A phenylalanine sits in a loop near the start of our target, its aromatic ring two places along from a proline. The target is a putative RNA binding domain protein from a viral metagenome, possibly a single domain of it.

Here is its sequence: MPEKKVIPMFEVASSNIKAIGYHPGSLTLRIQFKAGGTYDYVGVAPAIFSAVMNSDSQGRFFFTKIKGKYECTKREDL

And here is our starting design, a helical minibinder of 80 residues: SNRRKREIRLARRYWKKNGGKWSPSAEPDALLEIFDLMDEKDMSFEEALKILAPRLDAESIESIKLYFEVALQRVEKQLQ

The predicted pose of the binder on its target:
């Protein structure tokens, strides 16, 4: 079982996303949505995390560049 | 300069609010210390990181570099 690691979460000003985090060692992007639910996306390069955090709209970036492009796991233990 | 130092102080505040309480690891406190060294001692990021590096593993150093970049970029956007 992988060791429990807390991924730092950065709150963002988005209508749909509450916070985004990233763990470079495991290439894991974590997105916490305002409607509920936290999701991990694996195999995400650090450049993608930097780009979403630097984008004008985190929600739009997620929809266009992340959704459906990476394996995704819902985190029910968070 | 005063502009640079204001950016560092704001990035530190952003990091403390968002990242500073997420782990028992040394990463959250290390980045706060780096910001303090840059502000109070006029160190570059690389100089400050060099001071802390002996206490950190390679994964933590990589993470700190990334989080520093993100925190600073978000603050720089706010100031423009």
């Amino acid at each position: 079982m992988p060791e429990k690691k807390v991924i730092p979460m950065f709150e963002v000003a988005s209508s749909n996303i509450k916070a985004i985090g990233y763990h470079p060692g495991s290439l894991t992007l974590r997105i916490q949505f305002k409607a509920g639910g936290t999701y991990d996306y694996v195999g995400v390069a650090p450049a993608i995390f930097s780009a979403v955090m630097n984008s004008d709209s985190q929600g739009r970036f997620f929809f266009t560049k992340i959704k459906g492009k990476y394996e995704c796991t819902k985190r029910e233990d968070l | 300069s005063n502009r640079r130092k204001r950016e560092i102080r704001l990035a530190r505040r952003y990091w403390k609010k968002n990242g500073g309480k997420w782990s028992p690891s040394a990463e959250p406190d290390a980045l706060l210390e780096i910001f303090d060294l840059m502000d109070e001692k006029d160190m570059s990021f690389e100089e400050a990181l060099k001071i802390l590096a002996p206490r950190l593993d390679a994964e933590s150093i990589e993470s700190i570099k990334l989080y520093f970049e993100v925190a600073l970029q978000r603050v720089e956007k706010q100031l423009q």

The structures, and the effect of every substitution, are computed rather than measured. Each step modifies the best design so far, which I call the incumbent. At the outset, that design has no reliable placement on the target.

We begin on the binder's fourth helix, with Glu59 to Asn and Tyr67 to Met. This variant is expected to bind more weakly than the incumbent. It gives up a negative charge and an aromatic ring, but neither design docks convincingly, so contacts cannot tell us why.

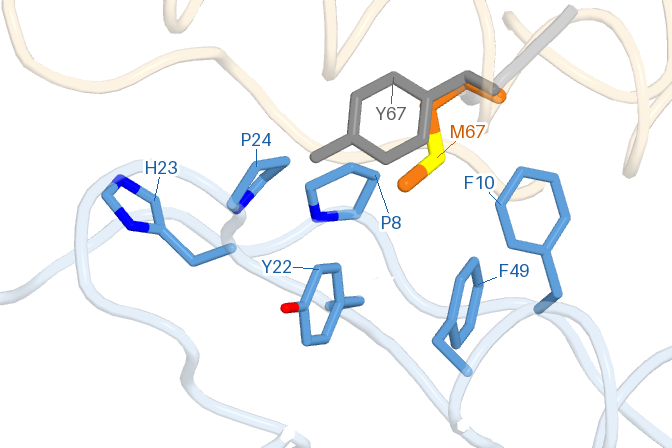
Binder Tyr67 to Met near target Pro8, Phe10 and Tyr22, with the old side chain gray, the new one orange and target residues blue. Dashes in these pictures mark polar contacts in a single prediction; the discussion ignores those that don't recur across predictions.

Next come Lys17 to Glu, in the first helix, and Tyr67 to His. Carrying these, the binder is predicted to be impaired in binding. One reverses a charge and the other installs a smaller, more polar ring. Again we have no dependable interface to read, and we keep the starting design.

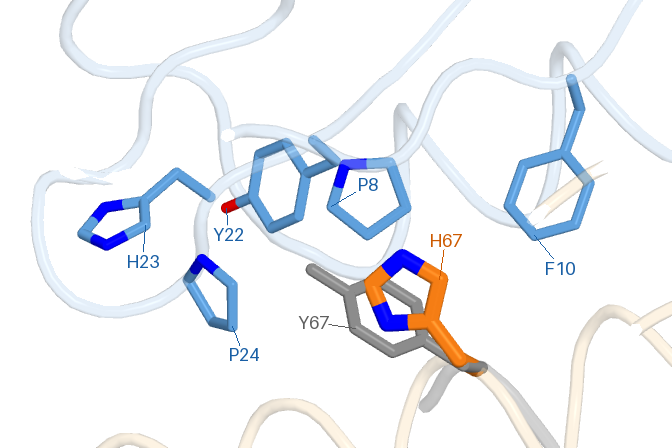
Binder Tyr67 to His, with target Pro8, Phe10 and Tyr22.

Now take Ser60 to Asp and Ser63 to Thr, both in the fourth helix. The pair is a predicted gain for binding, and a defined complex appears. Asp60 forms a salt bridge with target Lys5, while Thr63 rests against target Pro24. The new charge and the extra methyl group could each help, and both go forward.

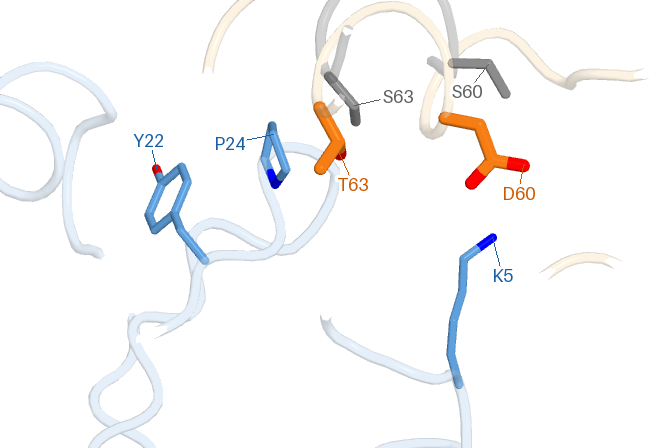
Binder Ser63 to Thr and Ser60 to Asp, beside target Lys5, Tyr22 and Pro24.

With Ser23 to Glu in a loop and Ala71 to Val in the fourth helix, the binder is expected to hold the target more loosely. Position 23 keeps its contact with target Val6, the larger valine reaches target Phe10, and binder Gln73 gains a hydrogen bond to target Asn54. These added contacts do not explain the loss. The incumbent stays.

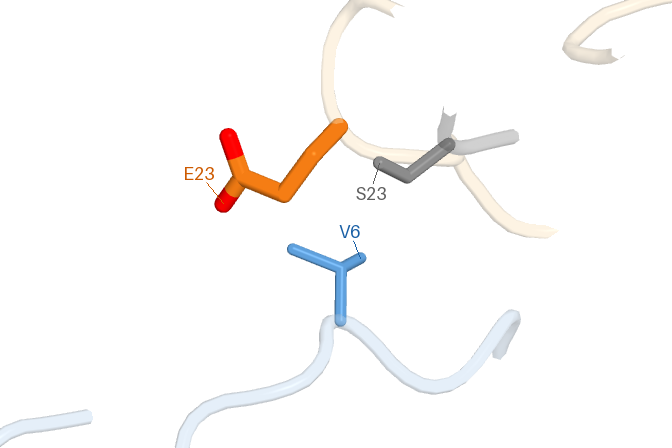
Binder Ser23 to Glu, next to target Val6.

The next step combines Gly19 to Thr, Glu59 to Asp and Arg74 to Asn. This variant is predicted to bind more weakly, and its placement becomes uncertain. In the incumbent, Gly19 grazes target Met9, Glu59 bonds with target Lys5 and His23, and Arg74 lies against target Met53, hydrogen bonding to its backbone. Asparagine may be too short for that job, though we cannot separate the three effects.

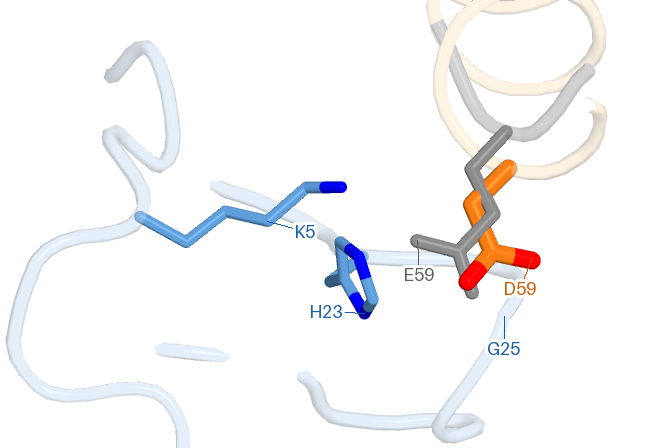
Binder Glu59 to Asp, with target Lys5, His23 and Gly25.

Carrying Asn18 to Gln and Ser23 to Glu, the binder is modelled as impaired in binding. Asn18, in the first helix, shares a backbone-to-backbone hydrogen bond with target Glu11, whereas Gln18 only brushes that loop. Position 23 also loses target Val6. Perhaps the longer side chains fit poorly in this setting, and we leave them behind.

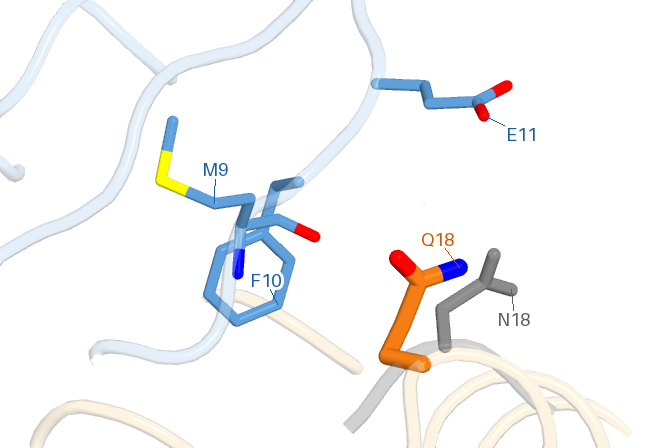
Binder Asn18 to Gln near target Met9, Phe10 and Glu11, with the old binder overlaid on the new pose.

What about Trp22 to Met with Glu59 to Asp? Together they are a computed gain for binding. Yet loop position 22 loses its contact with target Pro8, and the shorter acid only skims target Lys5, His23 and Gly25, where glutamate makes a salt bridge and a hydrogen bond. The contacts leave this gain unexplained, but both substitutions join the incumbent.

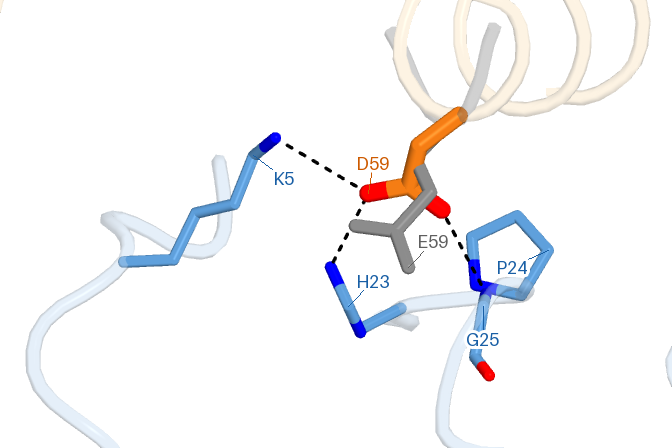
Binder Glu59 to Asp, among target Lys5, His23, Pro24 and Gly25.

Once we make Ala11 to Gly and Pro28 to Ala, the binder is predicted to bind more loosely. Ala28, in the second helix, just reaches target Pro8, while binder Ser25 meets target Val6 and binder Glu27 pairs with target Lys5. Position 11 has no lasting contact either way, so the cost may lie in flexible glycine destabilizing the first helix. We discard the pair.

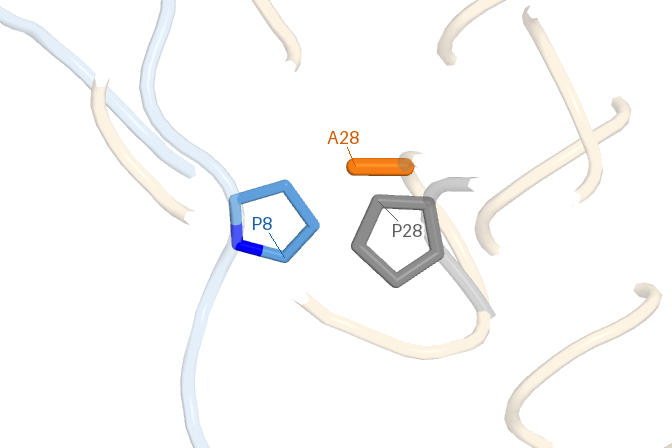
Binder Pro28 to Ala, beside target Pro8.

We turn to Asn18 to Gln, Glu27 to Ala and Asp42 to Gly. This variant is expected to bind far more weakly than the incumbent, and it has no settled position. Of the three original residues, only Asn18 steadily engages the target, through its backbone bond to target Glu11. Glycine might also loosen the binder's loop at position 42, but the cause is unresolved.

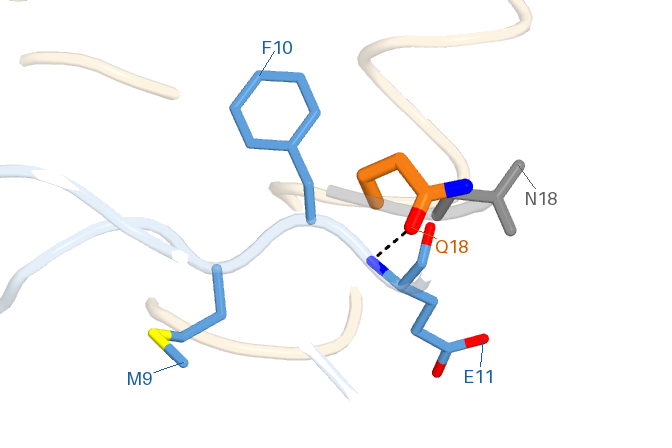
Binder Asn18 to Gln, with target Met9, Phe10 and Glu11.

Carrying Tyr67 to Trp, Gln73 to Ala and Arg74 to Gly, the binder is predicted to be severely impaired, with no trustworthy docking. Tyr67 nestles among target Pro8, Phe10 and Phe49 and hydrogen bonds to the backbone of target Pro8 and Tyr22. Tryptophan is bulkier and lacks the hydroxyl, so it probably cannot do both jobs. Gln73 makes only glancing contact, but removing Arg74 from target Met53 could also matter.

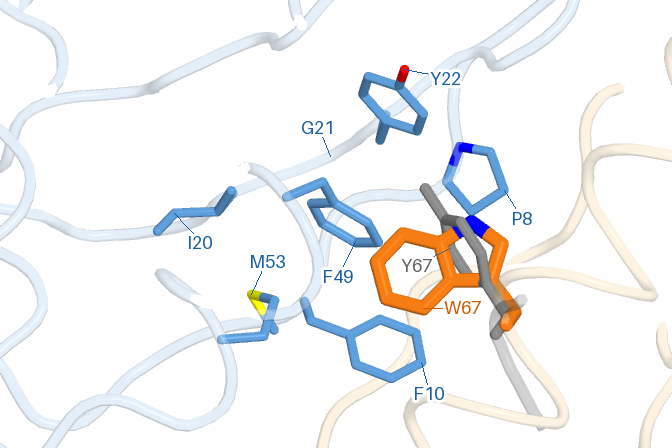
Binder Tyr67 to Trp, among target Pro8, Phe10, Tyr22, Phe49 and Met53.

Tyr14 to His with Leu66 to Met is a large predicted loss for binding. Tyr14, on the first helix, leans against target Phe10, and histidine lets that contact go. Met66 keeps leucine's partners, target Tyr22 and Phe49, and adds target Pro46. Binder Ala71 and Gln73 gain contacts too. The lost aromatic pairing, or methionine's greater flexibility, may outweigh those additions.

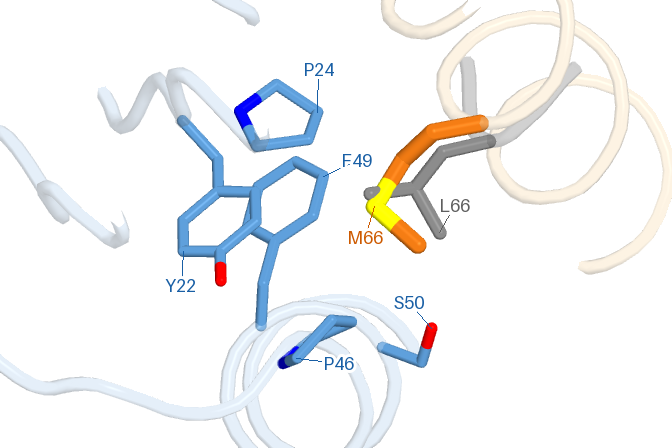
Binder Leu66 to Met, near target Tyr22, Pro46 and Phe49.

With Leu66 to Ala and Val70 to Asp in the fourth helix, the binder is expected to bind far more loosely, and it can no longer be placed reliably. Leu66 covers target Tyr22 and Phe49, and Val70 covers target Phe10, Phe49 and Met53. Alanine likely leaves a gap, while aspartate would bring a charge into an oily patch.

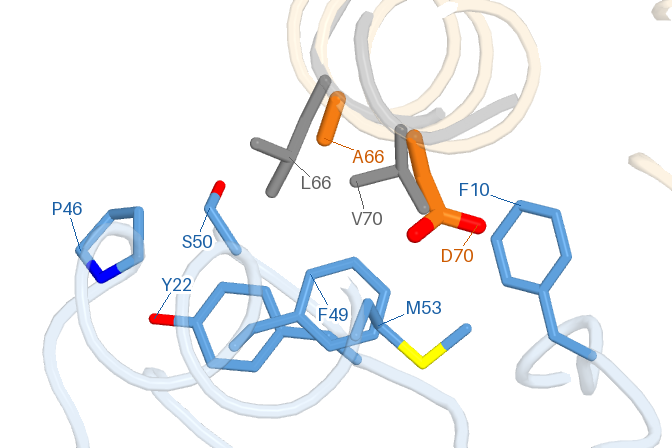
Binder Val70 to Asp and Leu66 to Ala, overlaid on the earlier design's pose near target Phe10, Tyr22, Phe49 and Met53.

Now we combine Asn18 to Gln, Ser23 to Glu and Pro28 to Ala. This variant is predicted to bind more strongly than the incumbent. Gln18 hydrogen bonds to the backbone of target Glu11, Glu23 stays against target Val6, and Ala28 settles onto target Pro8. Binder Lys21 gains a salt bridge to target Glu11 and binder Ser25 meets target Val6, although binder Asp57 loses target Lys5. We have seen each substitution in a losing variant, so their value seems to depend on the surrounding sequence. All three go forward.

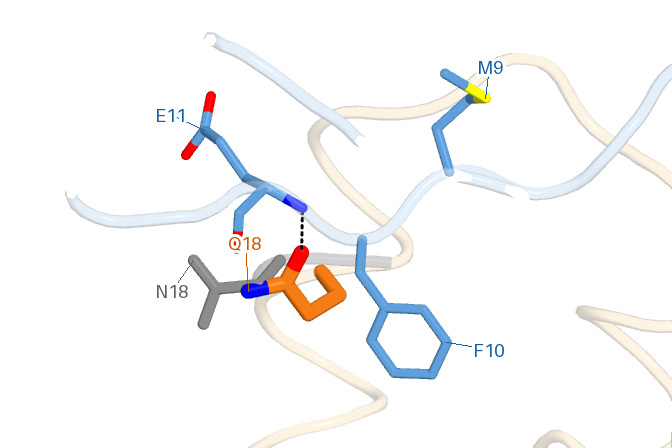
Binder Asn18 to Gln, alongside target Met9, Phe10 and Glu11.

Carrying Leu66 to Arg and Lys77 to Glu, the binder is computed to be badly impaired and loses its defined placement. Arginine puts a charge where leucine meets target Tyr22 and Phe49. Lys77 bonds to the backbone of target Asn54 and Ser55 and pairs with target Asp56, which glutamate would tend to repel. Either change could be responsible.

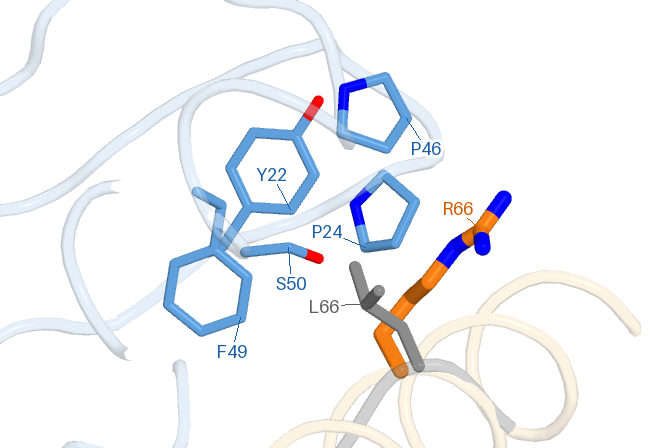
Binder Leu66 to Arg, overlaid on the earlier design's pose near target Tyr22, Pro46 and Phe49.

Glu27 to Ala with Asp36 to Arg, both in the second helix, is a predicted gain for binding. Position 27 surrenders its salt bridge to target Lys5, but binder Asp57 and Asp59 each form one, and Gln18 reaches target Phe10. Removing one acid may free the lysine for the others. Position 36 has no persistent contact before or after, though its charge reversal could act indirectly. We keep both.

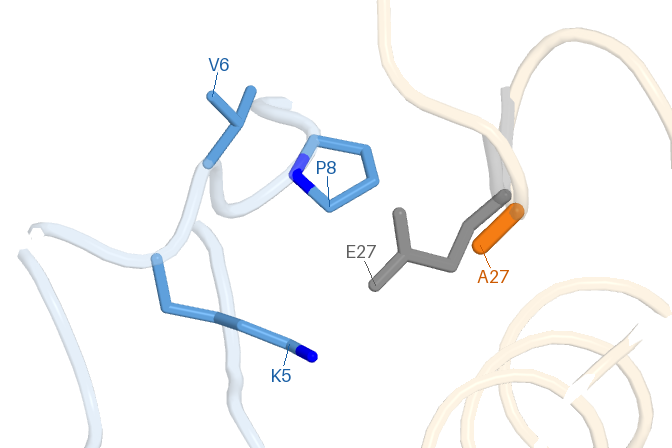
Binder Glu27 to Ala, with target Lys5, Val6 and Pro8.

Once we make Glu23 to Pro, Ser25 to Thr and Asp59 to Ser, the binder is predicted to bind much more loosely. Both loop positions still touch target Val6, and Ser59 keeps the hydrogen bond to target His23. But target Lys5 loses its salt bridges to positions 57 and 59, and binder Arg74 leaves target Phe10. Lost charge pairing is a plausible cause, though proline may also strain the loop.

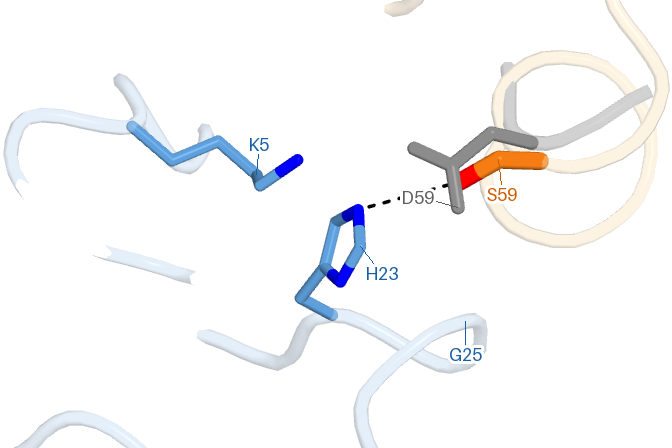
Binder Asp59 to Ser, beside target Lys5, His23 and Gly25.

Our best design is therefore the incumbent carrying Asn18 to Gln, Trp22 to Met, Ser23 to Glu, Glu27 to Ala, Pro28 to Ala, Asp36 to Arg, Glu59 to Asp, Ser60 to Asp and Ser63 to Thr. Its modelled interface is well defined, and its predicted binding is far better than the start's.

Its sequence is: SNRRKREIRLARRYWKKQGGKMEPSAAADALLEIFRLMDEKDMSFEEALKILAPRLDADDIETIKLYFEVALQRVEKQLQ

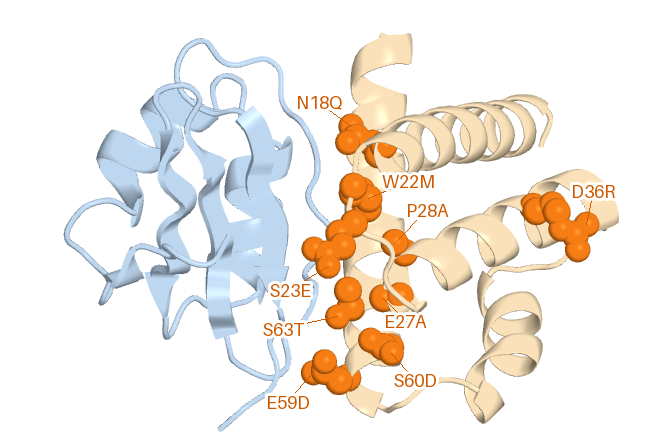
The whole final complex, with the target pale blue, the binder pale orange and side chains that differ from the start as orange spheres.

So what does this target want? Our substitutions come in groups, so individual roles remain inferences. The predictions favor a hydrophobic center on the binder's fourth helix, with Leu66, Tyr67 and Val70 over target Phe10, Tyr22, Phe49 and Met53, and Tyr67 also bonding to the target's backbone. Binder Tyr14 and Trp15 add aromatic cover for target Phe10, while compact Thr63 and Ala28 meet the target's prolines.

Around that center they favor complementary charges: binder acids at 57 and 59 for target Lys5, Lys21 for target Glu11, and Lys77 for target Asp56. Long polar side chains at 18 and 74 lie against the target and bond to its backbone. They disfavor variants that put charge into the center, replace either interface tyrosine, give up the acid at 59 or the lysine at 77, or introduce glycine into helices. And extra contacts alone do not ensure better predicted binding, so judge each substitution together with its neighbors.